Scientist: The target is a cytosolic fatty-acid binding protein domain from Didymodactylos carnosus: MASSRDSEVEKLKGTWDYIDGENFDDFMKELVEFNETRADGAEVKGTITFSNGRWVHKAVDKDGKVAMVERYIDEKGQQQVVMTCGKVTAKRWYKRV

The starting binder is an antibody Fv: VH: QVQLKQSGAELVRPGASVKLSCKASGYTFNYYYMNWLKKRPGQGLEWIARILPYNGKTYYNENFKDKATLTAEKSSSNVYMQLSSLTSEDSAVYFCAREDGLSWFLLEPGLDVWGTGTTVTVSS VL: DIVMTQSQKFMSTSGGDRVSITCKTSQNVGLRVAWFQQKPGQSPKLLIYSASNRYTGVSDRFTGSGSGTEFIFTISYAQSEDLADYFCHQSTQKPMTFGAGTKLELK

Folding the sequences together gives this model.
């Protein structure tokens, strides 16, 4: 039995071509530090919500640092991806192929 | 066209070191992790390590931290892996593979583009 | 390390049949499993990521399903170009680990 969360993700699936992005390199810098907060391979806990056309994946490491990825389809039919880790926010957006 | 080109085959002696290269083209080099993986016949792939070329940060499989050293050269879009103190156990095909930084978050592919592979043969 | 187990080393097809390959994990990996195809002398090719998402350009004959500790990869009707080695991969926990593979052969 698929969860409602899994069903709601179907419109975000498919083939998408990258268009452009903002601030992704600074986000990656923060994300590398997030992934390396513990040397022993610590578990990362995540939650996924889907509400008002927005898919949000929140991840929290064992030290409490938060990373979030939000996805939605805008009025032009493009997939917008908004990424936050620490104080850094980045964006990427894609067109459906 | 996204491509990862790897250096040619290596025939080396036990105890020596070798440096393998992986040249990236067709995408924004700094924004993707570059991974190195080992394949021996009859065995599954082993993940060795990854590097983020943007800042040179690395993460190693514990089993390879005394064997492999990864570096990146941003100006040439190259990633290198040096293997040290070679033994017959190191004879394998070595692959580089890129990984989107968002691959941990669902809906992004992970190891989606792979290099051509470099065969290393360690012989006495 | 998370052990990825593909219990069958070999599977046979007569062509046109449905082939399913199971990957079991020693720990809960959520949905972070991928499936790869590798033909002799070639690099691995990503087919399925995040358990069920087809990578760009991959035929809809290939599907994936599962979560947690058991994942299934299916070829809905096998063709001669599908003869290859297939392996699962988890990216939930470092080190990333791979199944030993299942070789699909002509019967």
């Amino acid at each position: 039995m698929a969860s409602s969360r899994d069903s709601e993700v179907e419109k975000l699936k498919g083939t998408w071509d990258y268009i452009d992005g903002e601030n992704f390199d600074d986000f990656m810098k923060e994300l590398v530090e997030f992934n390396e907060t513990r040397a022993d391979g610590a578990e990362v806990k995540g939650t996924i919500t889907f509400s008002n056309g927005r898919w949000v994946h929140k991840a929290v490491d064992k030290d409490g640092k938060v990373a979030m990825v939000e996805r939605y389809i805008d009025e032009k039919g493009q997939q917008q991806v908004v990424m936050t880790c620490g104080k850094v926010t980045a964006k990427r957006w894609y067109k459906r192929v | 066209q996204v491509q990862l080109k790897q250096s040619g085959a290596e025939l080396v002696r036990p105890g020596a070191s070798v440096k393998l290269s992986c040249k990236a083209s067709g995408y924004t080099f700094n924004y993707y992790y570059m991974n190195w993986l080992k394949k021996r016949p009859g065995q599954g792939l082993e993940w060795i390590a990854r590097i983020l070329p943007y800042n040179g940060k690395t993460y190693y499989n514990e089993n390879f931290k005394d064997k492999a050293t990864l570096t990146a050269e941003k100006s040439s879009s190259n990633v290198y892996m040096q293997l040290s103190s070679l033994t017959s156990e190191d004879s394998a095909v070595y692959f580089c593979a890129r990984e989107d930084g968002l691959s941990w978050f669902l809906l992004e592919p992970g190891l989606d583009v792979w290099g051509t592979g470099t065969t290393v043969t360690v012989s006495s | 390390d998370i052990v990825m187990t593909q219990s069958q080393k070999f599977m046979s097809t007569s062509g046109g049949d449905r082939v399913s390959i199971t990957c079991k994990t020693s720990q809960n990996v959520g949905l972070r499993v991928a499936w790869f195809q590798q033909k002799p002398g070639q690099s691995p090719k990503l087919l399925i990521y995040s358990a069920s998402n087809r990578y760009t350009g991959v035929s809809d004959r290939f599907t994936g399903s599962g979560s947690g500790t058991e994942f299934i990869f299916t070829i809905s009707y096998a063709q001669s170009e599908d003869l290859a080695d297939y392996f699962c991969h988890q990216s939930t926990q470092k080190p990333m680990t791979f199944g030993a593979g299942t070789k699909l052969e002509l019967k």

Where does it sit?

Colleague: Heavy-chain CDR-H1 and CDR-H2 cover the target's helical stretch around Met28 and Val32, while CDR-H3 reaches the strands bearing target Trp55, His57, Val69 and Arg71. Numbering is sequential along each chain. All structures and binding outcomes here are computed, not measured.

Scientist: Does heavy-chain p.Tyr59Arg/p.Trp104Phe improve or worsen predicted binding?

Colleague: It improves it, giving a new working design. Tyr59 only grazed the target, and Arg59 finds no steady partner. Of Trp104's target neighbours, Val44, His57 and Ala59, the smaller Phe104 keeps only Ala59. The pose shifts, and the contacts don't explain the gain.

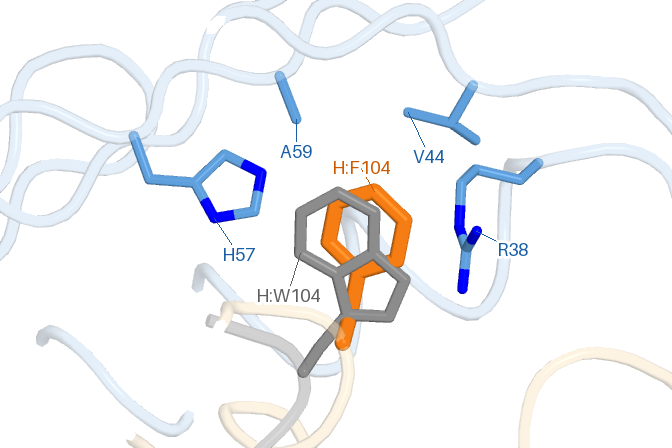
Heavy-chain p.Trp104Phe near target Val44, His57 and Ala59, with the old side chain gray, the new one orange and target residues blue. Dashes in these pictures mark polar contacts in a single prediction; a bond that most other predictions lack is treated as absent in the text.

Scientist: With heavy-chain p.Leu107Gln, would you expect a stronger or weaker binder?

Colleague: Weaker, so it is set aside. Leu107 packed against target Leu12, Trp55 and Arg71, whereas Gln107 touches only Arg71, with a hydrogen bond. In this pose, that probably fails to repay the lost hydrophobic contact.

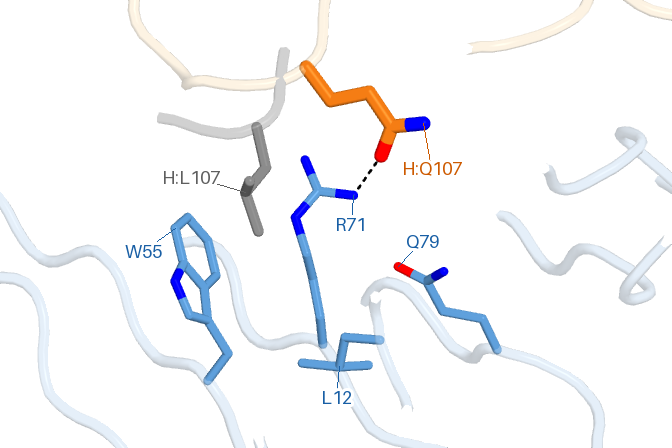
Heavy-chain p.Leu107Gln near target Leu12, Trp55 and Arg71.

Scientist: Does heavy-chain p.Tyr31Arg/p.Tyr54Leu leave predicted binding better or worse?

Colleague: About equal, and neither is kept. Position 31 trades target Met28 and Lys29 for Phe24 and a salt bridge to Asp25. Position 54 trades target Val32 and Glu33 for Asp25 and Lys29. The pose moves, and the exchanges seem to cancel.

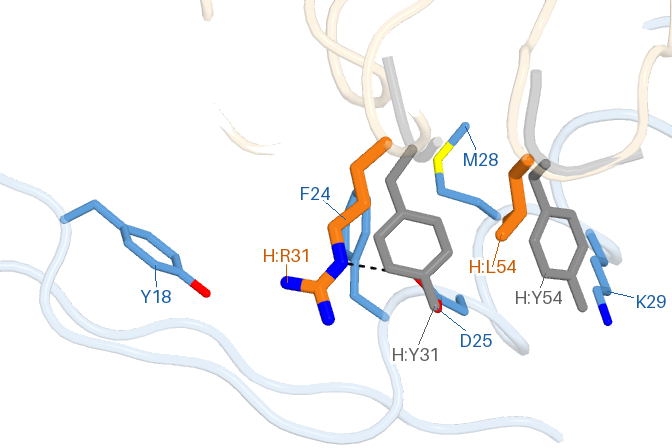
Heavy-chain p.Tyr31Arg/p.Tyr54Leu near target Phe24, Asp25 and Lys29, with the old binder laid onto the new pose.

Scientist: Is heavy-chain p.Leu52Ile with light-chain p.Arg32Leu predicted to be worse than the working design?

Colleague: No, equivalent, so nothing changes. In a shifted pose, Ile52 still covers target Val32 but leaves Glu36, which pairs with heavy-chain Arg50. Light-chain Arg32 only brushed target His57, so leucine there gives up little.

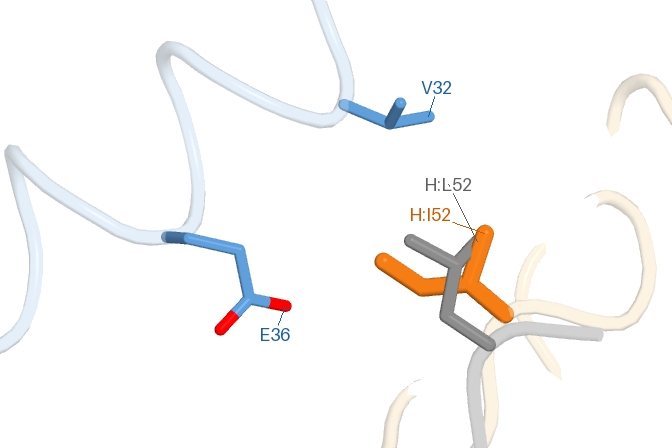
Heavy-chain p.Leu52Ile near target Val32 and Glu36.

Scientist: Is heavy-chain p.Leu107Pro likely to harm binding?

Colleague: Yes, it is predicted to, and Leu107 stays. Proline retains target Trp55 and Arg71, including the backbone hydrogen bond, but misses Leu12. Shorter reach or a stiffer loop may be responsible.

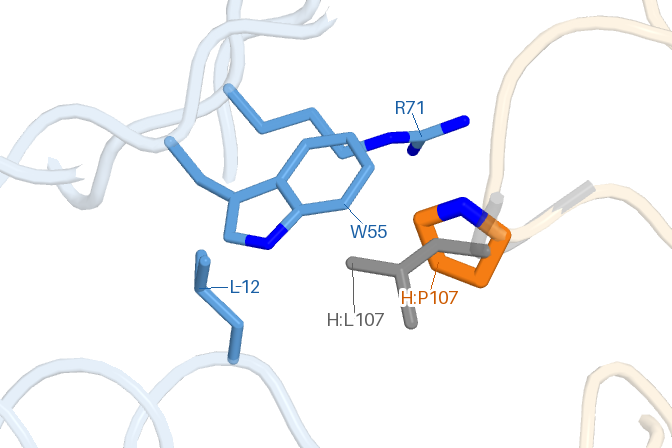
Heavy-chain p.Leu107Pro near target Leu12, Trp55 and Arg71.

Scientist: Would heavy-chain p.Tyr31Phe/p.Leu107Tyr make a stronger or weaker candidate?

Colleague: Weaker, by the prediction, so both are dropped. Position 31 slides from target Met28 and Lys29 to Phe24 and Asp25. Tyr107 keeps target Trp55 but loses Leu12 and Arg71. The ring may fit poorly, though this step can't apportion the blame.

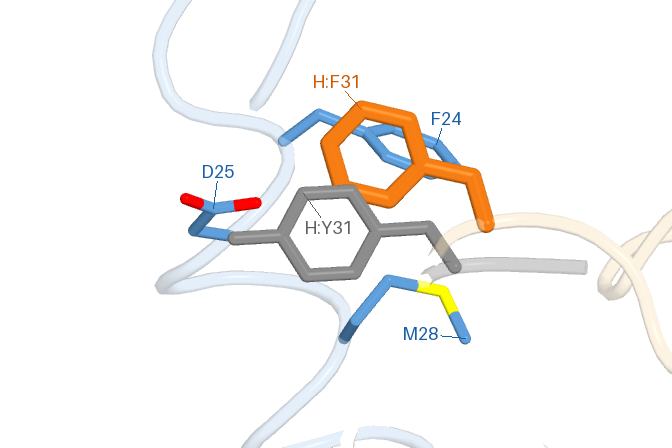
Heavy-chain p.Tyr31Phe near target Phe24, Asp25 and Met28, with the old binder laid onto the new pose.

Scientist: What does heavy-chain p.Gly101Leu do to predicted binding?

Colleague: It improves it, and joins the working design. Glycine hardly reached the helix, while leucine rests against target Met28, Leu31 and Val32, plausibly filling a hydrophobic gap. The pose also shifts, and heavy-chain Arg50 and Arg59 form salt bridges with target Glu36 and Glu43 respectively.

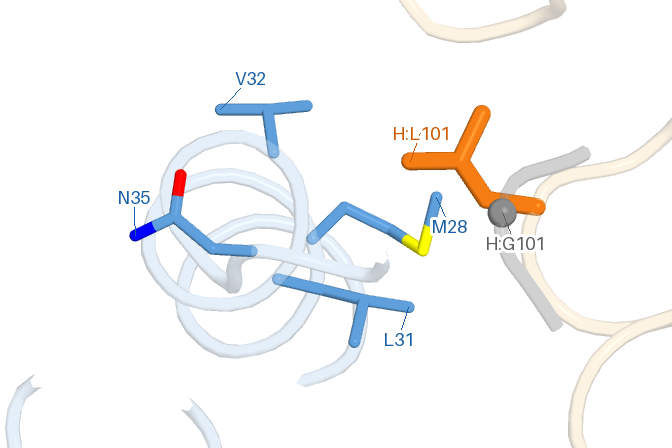
Heavy-chain p.Gly101Leu near target Met28, Leu31 and Val32.

Scientist: With heavy-chain p.Leu107Gln/p.Glu108Tyr, is the modelled binder stronger or weaker?

Colleague: Stronger, and both carry forward. Leu107 had come to lie on target Val69, Arg71, Val81 and Met83. In another new pose, Gln107 hydrogen-bonds to the backbone of target Trp55 and Val69. Position 108 exchanges a salt bridge with target Arg92 for packing on Val69. Glutamine alone fared worse earlier, so its value probably depends on its neighbours and on a pose that offers its amide backbone partners.

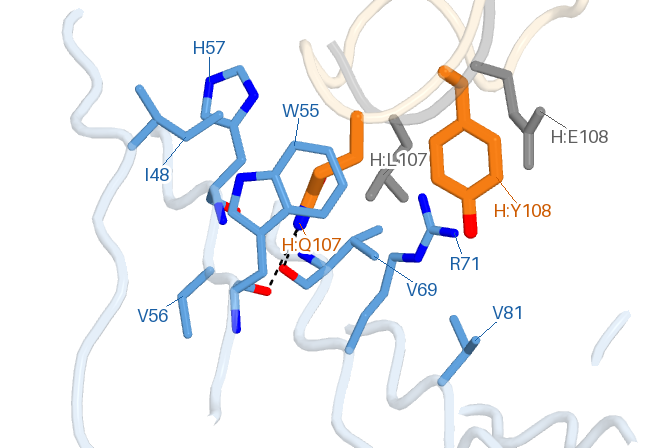
Heavy-chain p.Leu107Gln/p.Glu108Tyr near target Trp55, Val69 and Arg71, with the old binder laid onto the new pose.

Scientist: Does light-chain p.Arg32Tyr leave binding better or worse?

Colleague: Far worse in the prediction, so it is discarded. Arginine only skimmed target His57, and tyrosine has no steady contact. Yet the pose shifts and heavy-chain Gln107 loses its bonds to the target backbone. Since leucine was tolerated earlier, the bulky ring may be disturbing CDR-H3 indirectly.

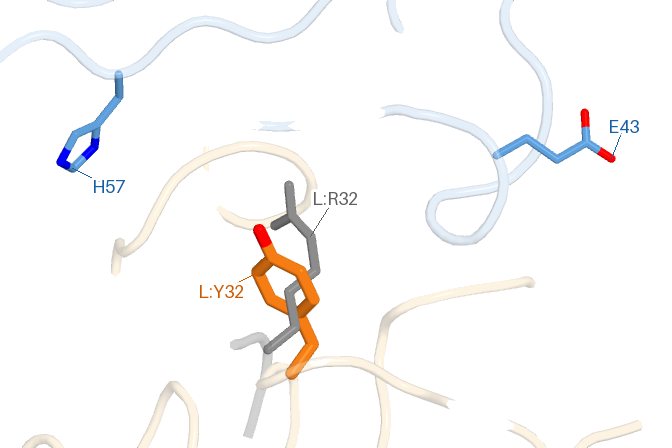
Light-chain p.Arg32Tyr near target Glu43 and His57.

Scientist: Is heavy-chain p.Thr28Ala/p.Thr58Val expected to bind worse?

Colleague: No, about the same, and the working design stands. Neither position holds a steady target contact before or after.

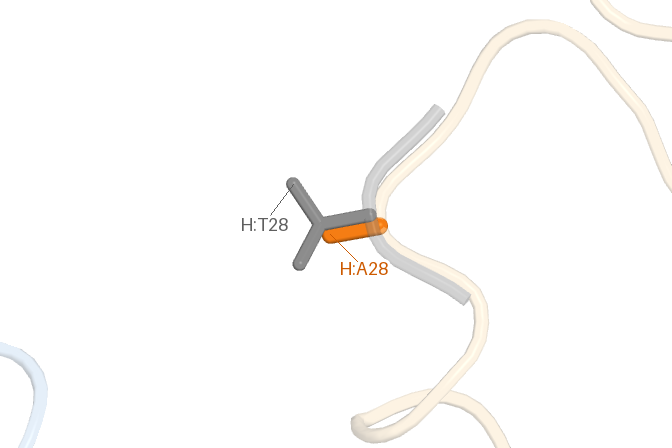
Heavy-chain p.Thr28Ala, with no target residue close enough to draw.

Scientist: Is heavy-chain p.Thr28Ala/p.Leu111Met likely to be harmful?

Colleague: No, it is predicted to be neutral, and isn't adopted. Both positions lack steady target contacts either way. Heavy-chain Tyr108 slips off target Val69 at no evident cost.

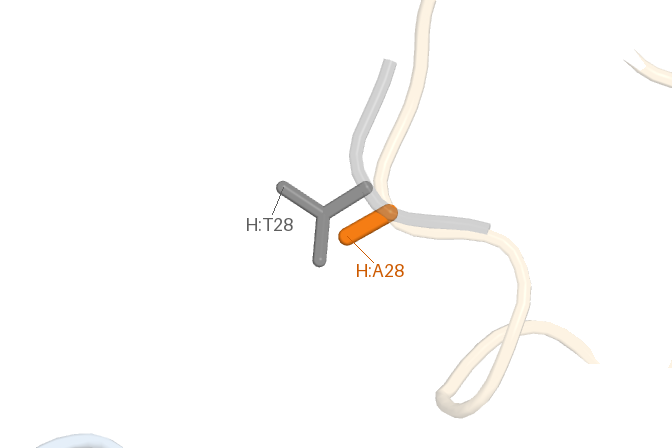
Heavy-chain p.Thr28Ala, again with no target residue within drawing range.

Scientist: Would heavy-chain p.Tyr54Phe/p.Phe104Leu be a stronger or weaker candidate?

Colleague: Weaker, as modelled, so neither stays. Phe54 keeps target Val32 and adds Lys29. Phe104 spanned target Phe34, Arg38, Val44 and Ala59, but leucine reaches only Phe34 and Arg38. That suggests a ring is needed to bridge helix and strands, though the replacements aren't separated.

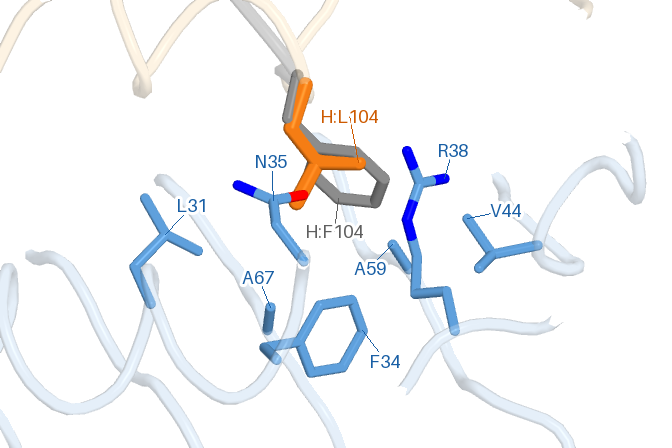
Heavy-chain p.Phe104Leu near target Phe34, Arg38, Val44 and Ala59.

Scientist: Does heavy-chain p.Arg59His/p.Gln107Met improve or worsen predicted binding?

Colleague: It worsens it greatly, and is dropped. His59 loses arginine's contact with target Asp40. Met107 still lies against target Trp55 and Arg71, but has no amide to bond with the strand backbone. Either loss could contribute.

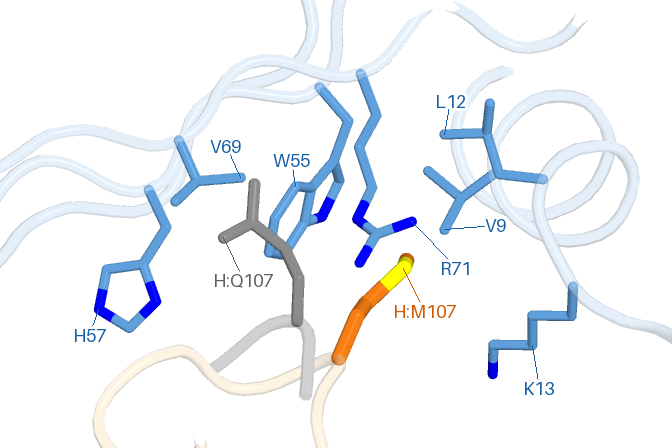
Heavy-chain p.Gln107Met near target Trp55, Val69 and Arg71.

Scientist: With heavy-chain p.Leu102Val/p.Phe105Leu, would you expect a stronger or weaker binder?

Colleague: Much weaker, and we leave it. Leu102 covered target Phe27 and Met28, while Phe105 touched target Phe27, Leu31, His57, Ala67, Met68 and Val69. The variant can't be placed reliably, so its contacts are unknown. Shrinking both may remove too much of the hydrophobic centre.

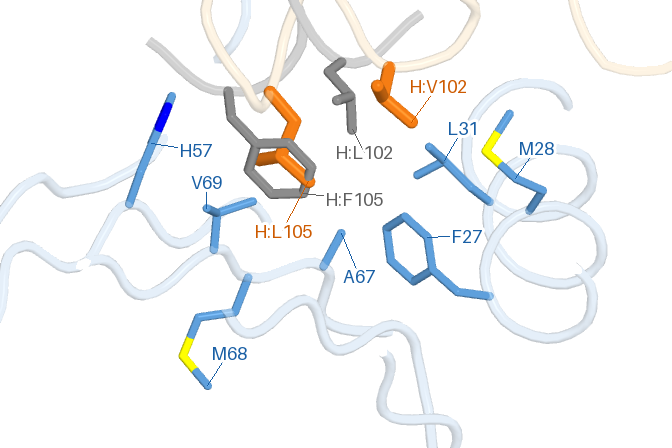
Heavy-chain p.Leu102Val/p.Phe105Leu near target Phe27, Leu31, His57 and Val69.

Scientist: Does heavy-chain p.Phe105Leu with light-chain p.Gln93Phe leave predicted binding better or worse?

Colleague: Worse, so the working design holds. Leu105 keeps target Ala67, Met68 and Val69 but lets go of Phe27 and Leu31, and heavy-chain Gln107 loses its bonds to the target backbone. Light-chain position 93, previously unengaged, gains target Asp40 and Gly41, apparently too little to compensate.

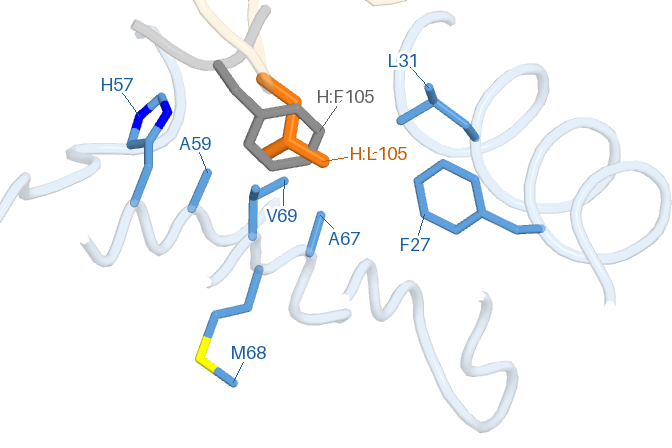
Heavy-chain p.Phe105Leu near target Phe27, Leu31, Ala67 and Val69.

Scientist: Is heavy-chain p.Tyr31Thr with light-chain p.Pro95Ser predicted to bind worse?

Colleague: No, better, and both enter the working design. Thr31 touches target Met28 as tyrosine did, and light-chain position 95 stays clear of the target. Elsewhere, heavy-chain Arg50 and Arg59 gain salt bridges to target Glu36, and heavy-chain Leu101 a backbone hydrogen bond to target Asn35. The benefit looks indirect and can't be assigned to either replacement.

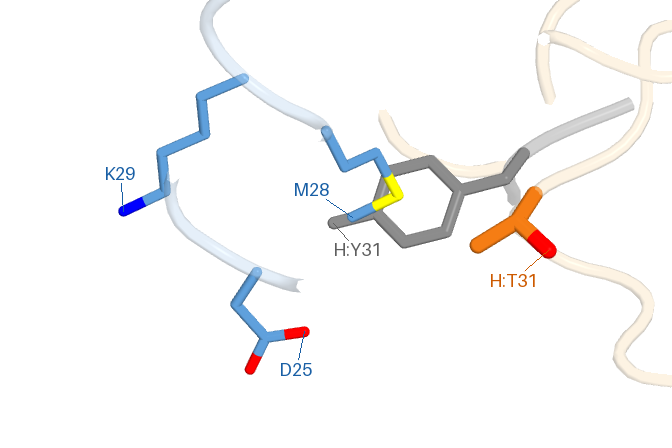
Heavy-chain p.Tyr31Thr near target Asp25, Met28 and Lys29.

Scientist: Is heavy-chain p.Leu101Arg/p.Tyr108Leu likely to be harmful?

Colleague: Yes, very harmful by the prediction, so neither is retained. Arg101 gains a salt bridge to target Glu36 but abandons Met28 and Val32. Position 108 loses target Val69 and Arg71, and the pose shifts. The new charge pair seems a poor substitute for that packing.

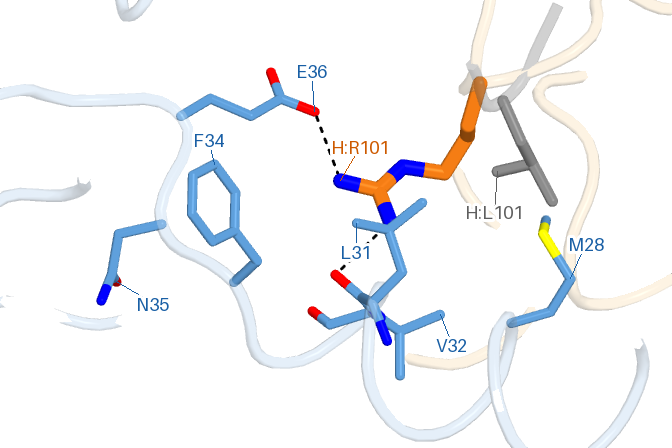
Heavy-chain p.Leu101Arg near target Met28, Val32 and Glu36.

Scientist: Would light-chain p.Arg32Gln make a stronger or weaker candidate?

Colleague: Neither; it is predicted to be equivalent, and arginine stays. Glutamine removes a positive charge near target Arg38 and makes no steady contact, so that repulsion probably matters little.

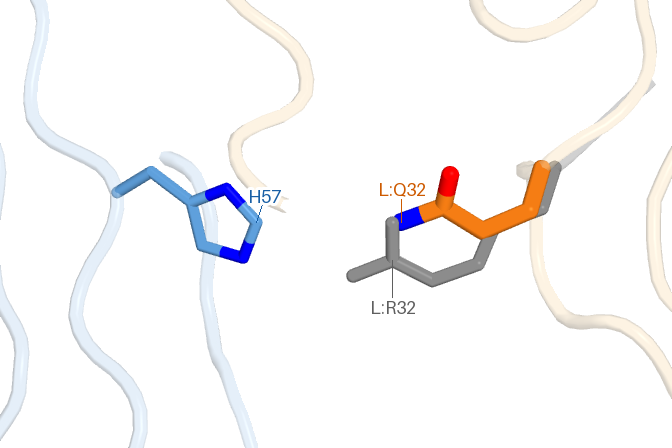
Light-chain p.Arg32Gln near target His57.

Scientist: Which design comes out best overall?

Colleague: The one with heavy-chain p.Tyr31Thr/p.Tyr59Arg/p.Gly101Leu/p.Trp104Phe/p.Leu107Gln/p.Glu108Tyr and light-chain p.Pro95Ser. It has a confidently modelled interface and is predicted to bind far better than the start.

Its sequence is: VH: QVQLKQSGAELVRPGASVKLSCKASGYTFNTYYMNWLKKRPGQGLEWIARILPYNGKTRYNENFKDKATLTAEKSSSNVYMQLSSLTSEDSAVYFCAREDLLSFFLQYPGLDVWGTGTTVTVSS VL: DIVMTQSQKFMSTSGGDRVSITCKTSQNVGLRVAWFQQKPGQSPKLLIYSASNRYTGVSDRFTGSGSGTEFIFTISYAQSEDLADYFCHQSTQKSMTFGAGTKLELK

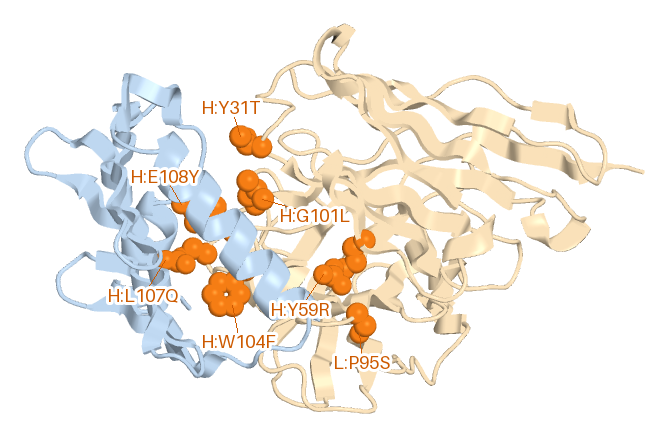
The whole final complex, with the target pale blue, the binder pale orange and side chains that differ from the start as orange spheres.

Scientist: So what does this target want from a binder?

Colleague: The predictions favor an interface carried by the heavy chain, chiefly CDR-H3. Leucines at 101 and 102 cover the target's hydrophobic helix face, from Phe27 to Val32, and phenylalanines at 104 and 105 bridge helix and strands. With Tyr108 beside it, Gln107 supplies an amide for the backbone of target Trp55 and Val69. At the rim, heavy-chain Arg50 and Arg59 suit the acidic patch at target Glu36 and Asp40.

The predictions disfavor tyrosine at light-chain 32. They also disfavor variants that shrink heavy-chain 102, 104 or 105, put charge at 101 or remove the amide at 107 once it is engaged, though each of those came with a second replacement.